The target is a single-stranded DNA-binding protein from Actinomycetota.

Target sequence: MATQGKVDGDAKLANEVRLIGRISQEPESRELPSGDTIWTFRVVVPRAPAAVRPHQSVDALECVVWSGRLKRFVRTWHAGDVVEVSGQLRRRFYRAGGAAVSRVEVEVSSGRVIRRATSG

Starting nanobody, numbered sequentially along the chain: QVQLQESGGGLVQAGGSLRLSCAASGTIGFIYWMGWYRQAPGKERELVAGIFYGGTTYYADSVKSRFTISRDNAKNTVYLQMNSLKPEDTAVYYCAAADFDSFGDLYWGQGTQVTVSS

A model of the two together, with the target as the first chain:
Amino acid sequence: MATQGKVDGDAKLANEVRLIGRISQEPESRELPSGDTIWTFRVVVPRAPAAVRPHQSVDALECVVWSGRLKRFVRTWHAGDVVEVSGQLRRRFYRAGGAAVSRVEVEVSSGRVIRRATSG
Amino acid sequence: QVQLQESGGGLVQAGGSLRLSCAASGTIGFIYWMGWYRQAPGKERELVAGIFYGGTTYYADSVKSRFTISRDNAKNTVYLQMNSLKPEDTAVYYCAAADFDSFGDLYWGQGTQVTVSS
Repeated sequence: MATQGKVDGDAKLANEVRLIGRISQEPESRELPSGDTIWTFRVVVPRAPAAVRPHQSVDALECVVWSGRLKRFVRTWHAGDVVEVSGQLRRRFYRAGGAAVSRVEVEVSSGRVIRRATSG
Repeated sequence: QVQLQESGGGLVQAGGSLRLSCAASGTIGFIYWMGWYRQAPGKERELVAGIFYGGTTYYADSVKSRFTISRDNAKNTVYLQMNSLKPEDTAVYYCAAADFDSFGDLYWGQGTQVTVSS
């Protein structure tokens, strides 16, 4: 049981995600309209047998990295690698076809490769 | 191909305990999920307990609080600790596993008999 409350107030809110899964495509860097560079990748997480639905045995979840330290790790990751990532769900707003849209992504705060892909 | 080998079954009196083990061998990809099913005579095979590589577990209602699943990821081995056994737990217990190459299908062991006498 944690006894320490919020250091500068009560900021212990809950928005935590942990994923273990396989990277579906090579992680890519992107330059945003703001000029910021981010890295993105998708993690495929299989469902437990009891949770499988017709035509839905996996969840493909978008991940984004802003931290410079984490970018150094992510650029060494490859499609097919099994990774563990932790972070927070974030809603990102942007424009598509002249319309304002948003999507929920995992903003990664830590991660590691559990198993490197075997290149065939 | 992944091969699964169960062990630890046997005959036990009601109220007793058994621990099942199942080790994976062969050409192993990343096994993201392992579990135990059971099948009593004349009944359909049912999922008893499952565990993800990351530790998230599932239990059938009929075994909650009595059974505990765990895994050793380094050994690709899953365990089922069965306490407070009842005659209704009598069945062949099958180990199952899934990896990314199985496309949602399961690998299966040969099964191990558990018999709980009154």

All structures and outcomes described here are computational predictions that no experiment has verified.

## Candidate 1: positions 52 and 53

Introduced together into the binder, Phe52 to Ala and Tyr53 to Trp give a predicted affinity that is severely compromised. In the parent, these CDR2 rings rest on the target, Phe52 on Arg47 and Ala48, and Tyr53 on Ile20 and Ile114. The candidate has no reliable pose, and either the lost ring or the enlarged one could be responsible.

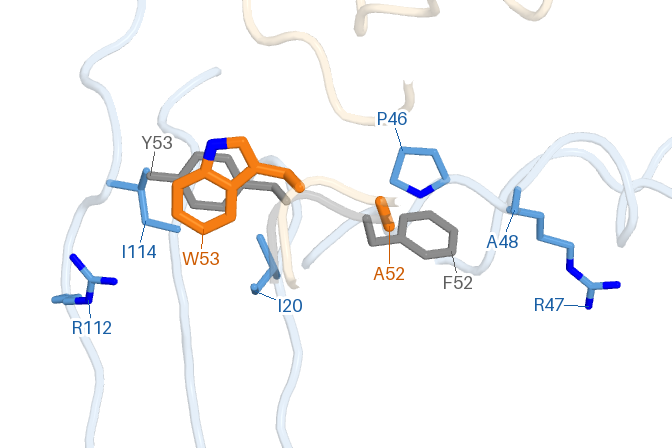
Phe52 to Ala and Tyr53 to Trp near target Ile20, Arg47, Ala48 and Ile114, with old side chains gray, new ones orange and target residues blue. Each close-up shows one of several predicted models, with close polar atoms joined by dashes; the text counts only contacts that most of the models share.

## Candidate 2: positions 32 and 100

Following Tyr32 to Ile and Phe100 to Trp, the modelled complex is much less stable. The parent's Tyr32, in CDR1, covers target Pro46, while its Phe100, in CDR3, lies across target Gly21, Arg22, Pro46 and Val82. Both substitutions thus reshape the binder's contact with the same proline, and no dependable placement emerges.

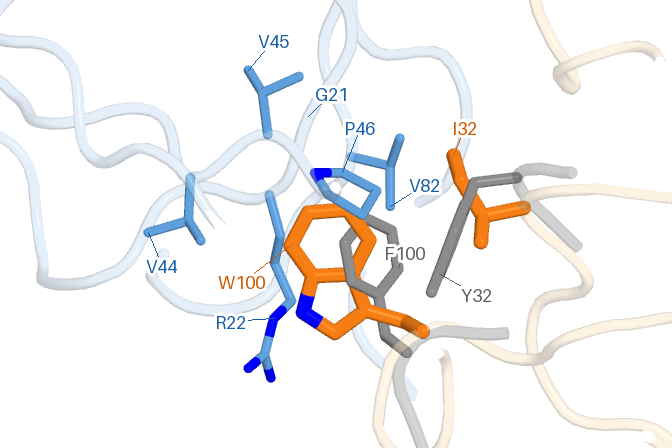
Tyr32 to Ile and Phe100 to Trp beside target Gly21, Arg22, Pro46 and Val82.

## Candidate 3: position 32

Carrying Tyr32 to Gly, the binder is expected to attach far less firmly. Glycine removes the ring that meets target Pro46, and the pose becomes uncertain. Aromatic faces stack well against proline, so this single substitution suggests an important contact, although added loop flexibility may also contribute.

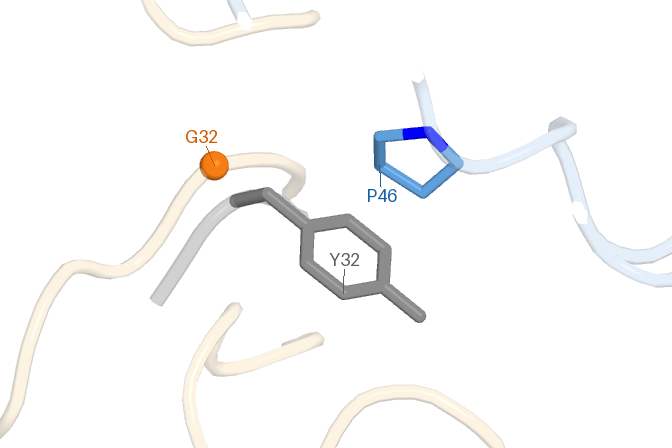
Tyr32 to Gly next to target Pro46.

## Candidate 4: positions 53 and 100

The computed affinity conferred by Tyr53 to Val and Phe100 to Asp falls far short of the parent's. No convincing pose remains. Valine has less reach toward the target's isoleucines, and aspartate brings a charge near target Pro46 and Val82; either could be costly.

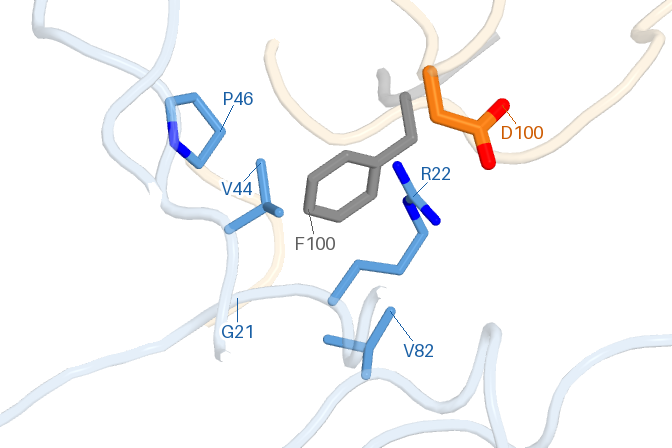
Phe100 to Asp with target Gly21, Arg22, Pro46 and Val82.

## Candidate 5: positions 100 and 106

Phe100 to Arg and Leu106 to Tyr give a sharply reduced predicted affinity. The parent's Leu106 only grazes target Pro49, whereas Phe100 is well engaged. An arginine there might be repelled by target Arg22, but with no trustworthy pose the two effects cannot be separated.

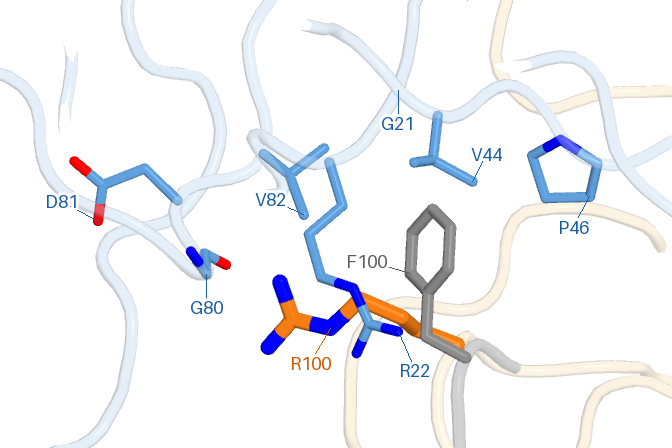
Phe100 to Arg, laid onto the parent's pose, near target Arg22, Pro46 and Val82.

## Candidate 6: positions 53 and 100

Following Tyr53 to Ile and Phe100 to Trp, the complex is predicted to be far less stable. Both side chains are hydrophobic, yet the binder finds no settled position on the patches around target Ile114 and Val82. Shape may therefore matter too, although tryptophan again appears only alongside another substitution.

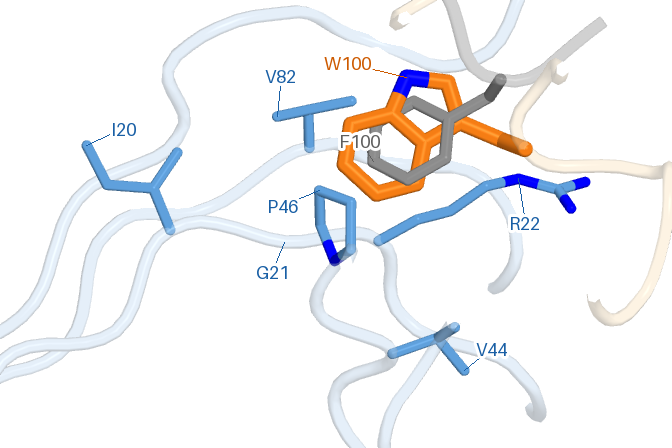
Phe100 to Trp among target Ile20, Gly21, Arg22, Pro46 and Val82.

## Candidate 7: positions 29 and 53

With Gly29 to Pro and Tyr53 to Phe, the binder is expected to attach about as firmly as the parent. Phe53 still meets target Ile20 and Ile114, suggesting that the hydroxyl is dispensable. Pro29 loses glycine's backbone hydrogen bond to target Arg115. Possibly in compensation, binder Tyr32 hydrogen-bonds to target Gln56 and binder Tyr37 contacts target Ala51. The starting design remains the parent.

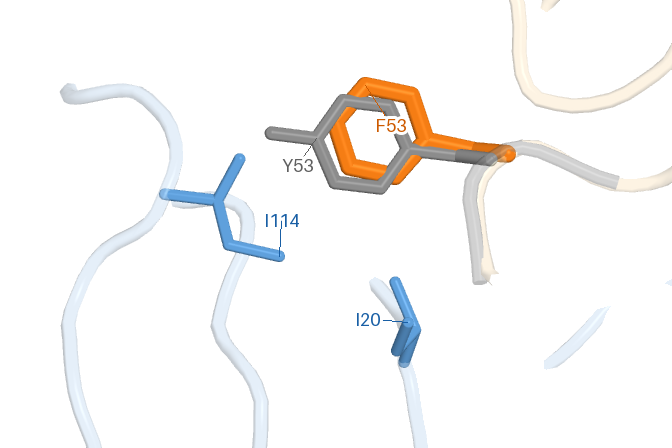
Tyr53 to Phe beside target Ile20 and Ile114.

## Candidate 8: position 33

The predicted affinity conferred by Trp33 to Leu trails that of the parent. This CDR1 tryptophan presents a broad face to target Pro49, which lies in a helix. Leucine offers less surface, which may explain why the candidate cannot be placed with confidence.

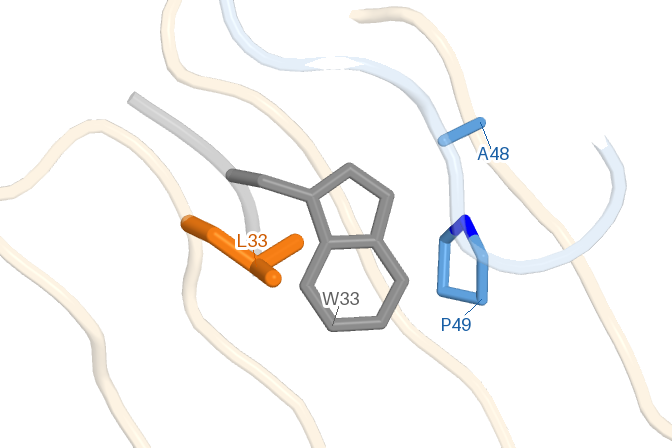
Trp33 to Leu near target Ala48 and Pro49.

## Candidate 9: position 33

Introduced into the binder, Trp33 to Val compromises the computed affinity. Valine still touches target Pro49, and binder Leu47 gains a contact with target Ala50. As with leucine, a smaller aliphatic group appears to be an incomplete replacement for the indole.

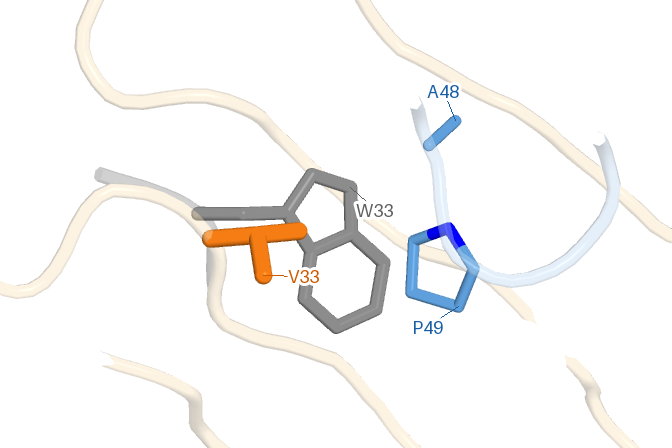
Trp33 to Val near target Ala48 and Pro49.

## Candidate 10: position 100

Following Phe100 to Pro, the modelled complex is greatly destabilized and has no well-defined pose. Proline probably cannot span the surface from target Gly21 to Val82, and it also constrains the CDR3 backbone.

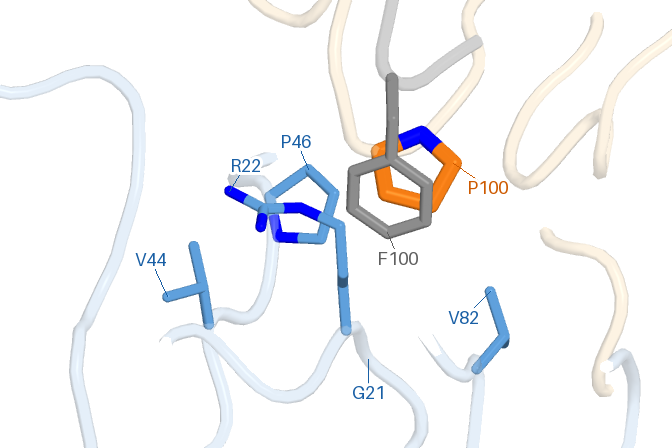
Phe100 to Pro with target Gly21, Arg22, Pro46 and Val82.

## Candidate 11: positions 32 and 103

Carrying Tyr32 to Phe and Phe103 to Pro, the binder is predicted to attach more firmly. Phe32 keeps a ring on target Pro46. Whereas Phe103 had no persistent contact, Pro103 rests against target Val58 and makes a backbone hydrogen bond to target Ser57, perhaps by shaping CDR3 favorably. Binder Ile28 loses its hydrogen bond to target Arg115, and binder Phe52 leaves target Arg47. Neither substitution can be credited alone, and both pass into the new parent.

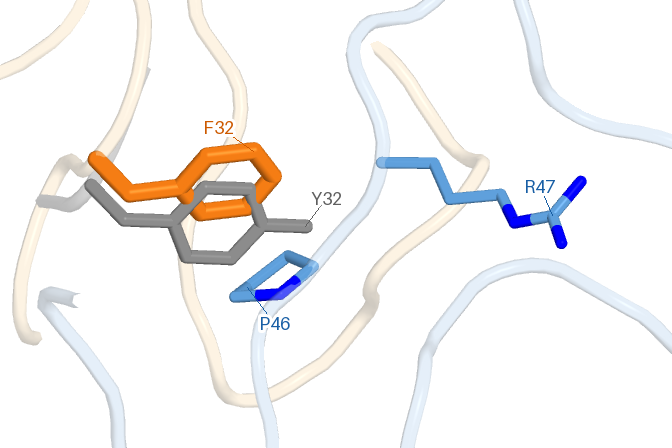
Tyr32 to Phe beside target Pro46 and Arg47.

## Candidate 12: position 100

The expected affinity conferred by Phe100 to Glu lies far below that of the new parent. There, Phe100 keeps its packing and also forms a backbone hydrogen bond to target Arg22. Glutamate might pair with that arginine, but no credible pose results, probably because a carboxylate suits the otherwise nonpolar patch poorly.

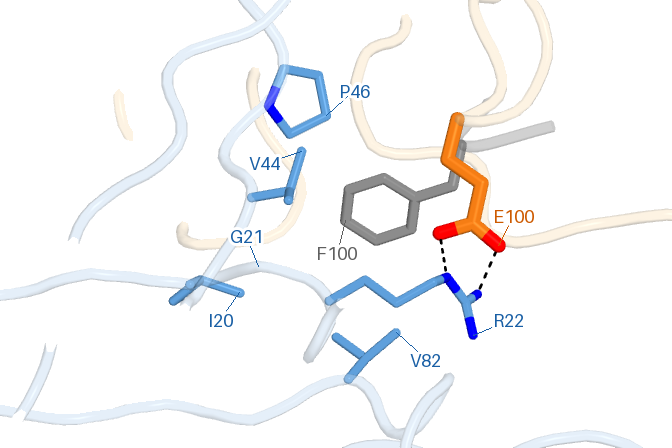
Phe100 to Glu among target Gly21, Arg22, Pro46 and Val82.

## Candidate 13: position 32

Phe32 to Ser gives a predicted affinity that is heavily compromised. Serine scarcely reaches target Pro46, and added contacts from binder Pro103 to target Pro46 and Ser57 do not make up the loss. Together with the glycine result, this points to a need for substantial nonpolar surface at position 32.

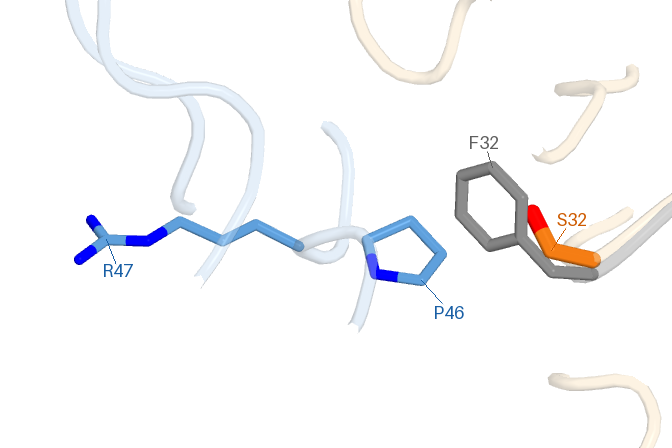
Phe32 to Ser beside target Pro46 and Arg47.

## Candidate 14: positions 53 and 103

Following Tyr53 to Phe and Pro103 to Phe, the computed complex is much less stable and its pose is unresolved. The parent's Tyr53 contacts target Ile114, and its Pro103 engages target Ser57 and Val58. Because Phe53 is tolerated in candidate 7, losing the proline is the likelier cause, though this is not isolated.

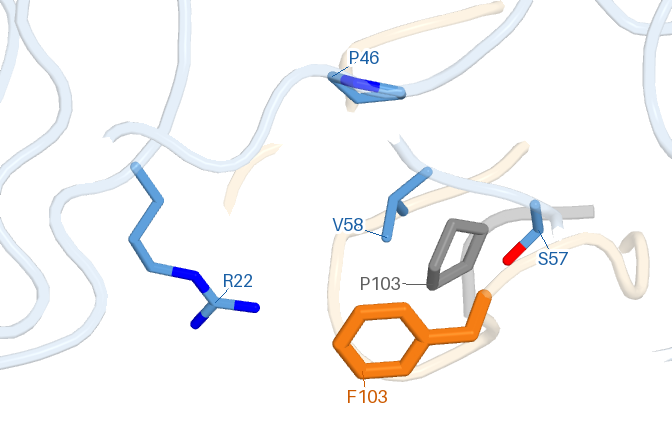
Pro103 to Phe near target Arg22, Pro46, Ser57 and Val58.

## Candidate 15: position 104

Carrying Gly104 to Tyr, the binder is expected to attach less firmly. Glycine only brushes target Val52 and Ser57, whereas tyrosine lies against target Gln56 and Ser57. However, binder Asp101 loses its salt bridge to target Arg22, and binder Pro103 leaves target Val58. The new ring seems to gain its contacts at the expense of its CDR3 neighbors.

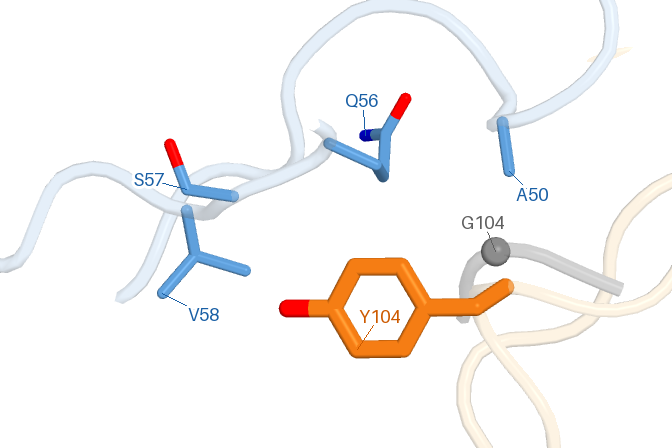
Gly104 to Tyr near target Gln56, Ser57 and Val58, with the parent laid onto the new pose.

## Candidate 16: positions 30 and 32

The modelled affinity conferred by Phe30 to Trp and Phe32 to Leu trails the parent's by a wide margin. Phe30 sits against target Val82, Ile114 and Arg115, where tryptophan may be too bulky, while leucine lacks a flat face for target Pro46. Without a reliable pose, both explanations remain tentative.

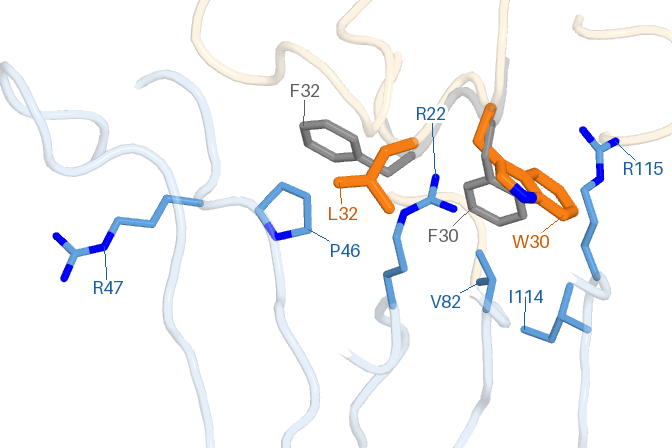
Phe30 to Trp and Phe32 to Leu near target Pro46, Val82, Ile114 and Arg115.

## Candidate 17: position 100

Introduced into the binder, Phe100 to Met improves the predicted affinity. Methionine retains the packing against target Gly21, Arg22, Pro46 and Val82, although the backbone hydrogen bond to Arg22 is no longer seen. The contacts alone do not explain the gain; a flexible, nonpolar chain may simply fit this surface more closely. The substitution is kept.

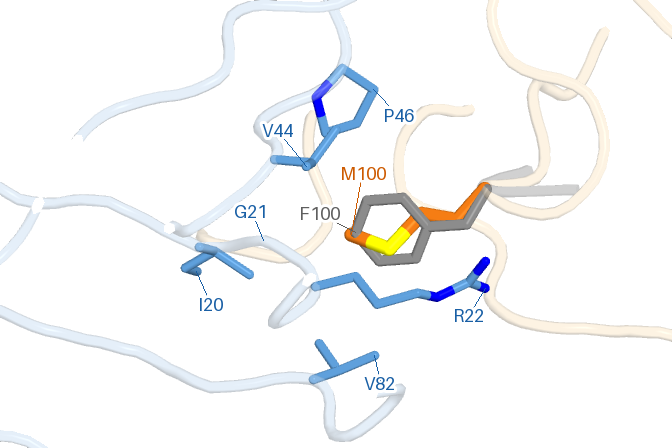
Phe100 to Met among target Gly21, Arg22, Pro46 and Val82.

## The resulting design

Candidate 17 is the best design overall, combining Tyr32 to Phe, Phe100 to Met and Phe103 to Pro. It is predicted to bind far better than the starting nanobody, with moderate confidence in the modelled interface.

Final sequence: QVQLQESGGGLVQAGGSLRLSCAASGTIGFIFWMGWYRQAPGKERELVAGIFYGGTTYYADSVKSRFTISRDNAKNTVYLQMNSLKPEDTAVYYCAAADMDSPGDLYWGQGTQVTVSS

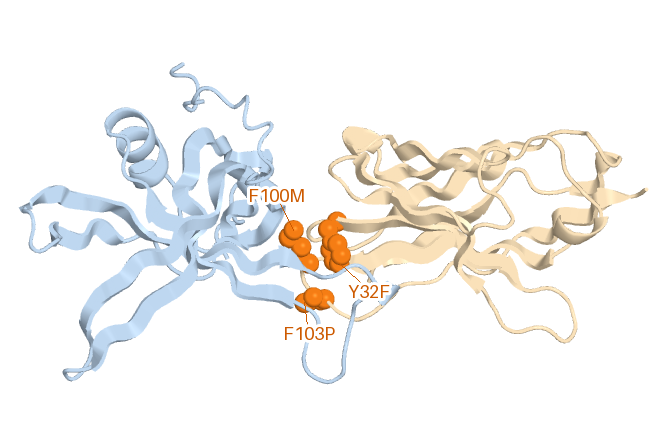
The final complex, with the target pale blue, the binder pale orange and the side chains that differ from the start as orange spheres.

The predictions favor a largely nonpolar interface with aromatic residues in CDR1: Phe32 on target Pro46, Trp33 on target Pro49, and Phe30 against target Val82, Ile114 and Arg115. In CDR2, Phe52 contacts target Ala48, and either Tyr or Phe at position 53 can meet target Ile114. The evidence for positions 30, 52 and 53 comes only from paired substitutions.

In CDR3, the predictions favor methionine, ahead of phenylalanine, at position 100 on the patch formed by target Gly21, Arg22, Pro46 and Val82. They also favor Pro103 by target Ser57 and Val58, and glycine over tyrosine at position 104. Binder Leu106 adds packing on target Pro49, while the salt bridge from binder Asp101 to target Arg22 and the backbone hydrogen bond from binder Gly29 to target Arg115 supply polar contacts. The modelled outcomes argue against small residues at 32, smaller aliphatic residues at 33, charge or proline at 100, and added bulk that disturbs existing CDR3 contacts.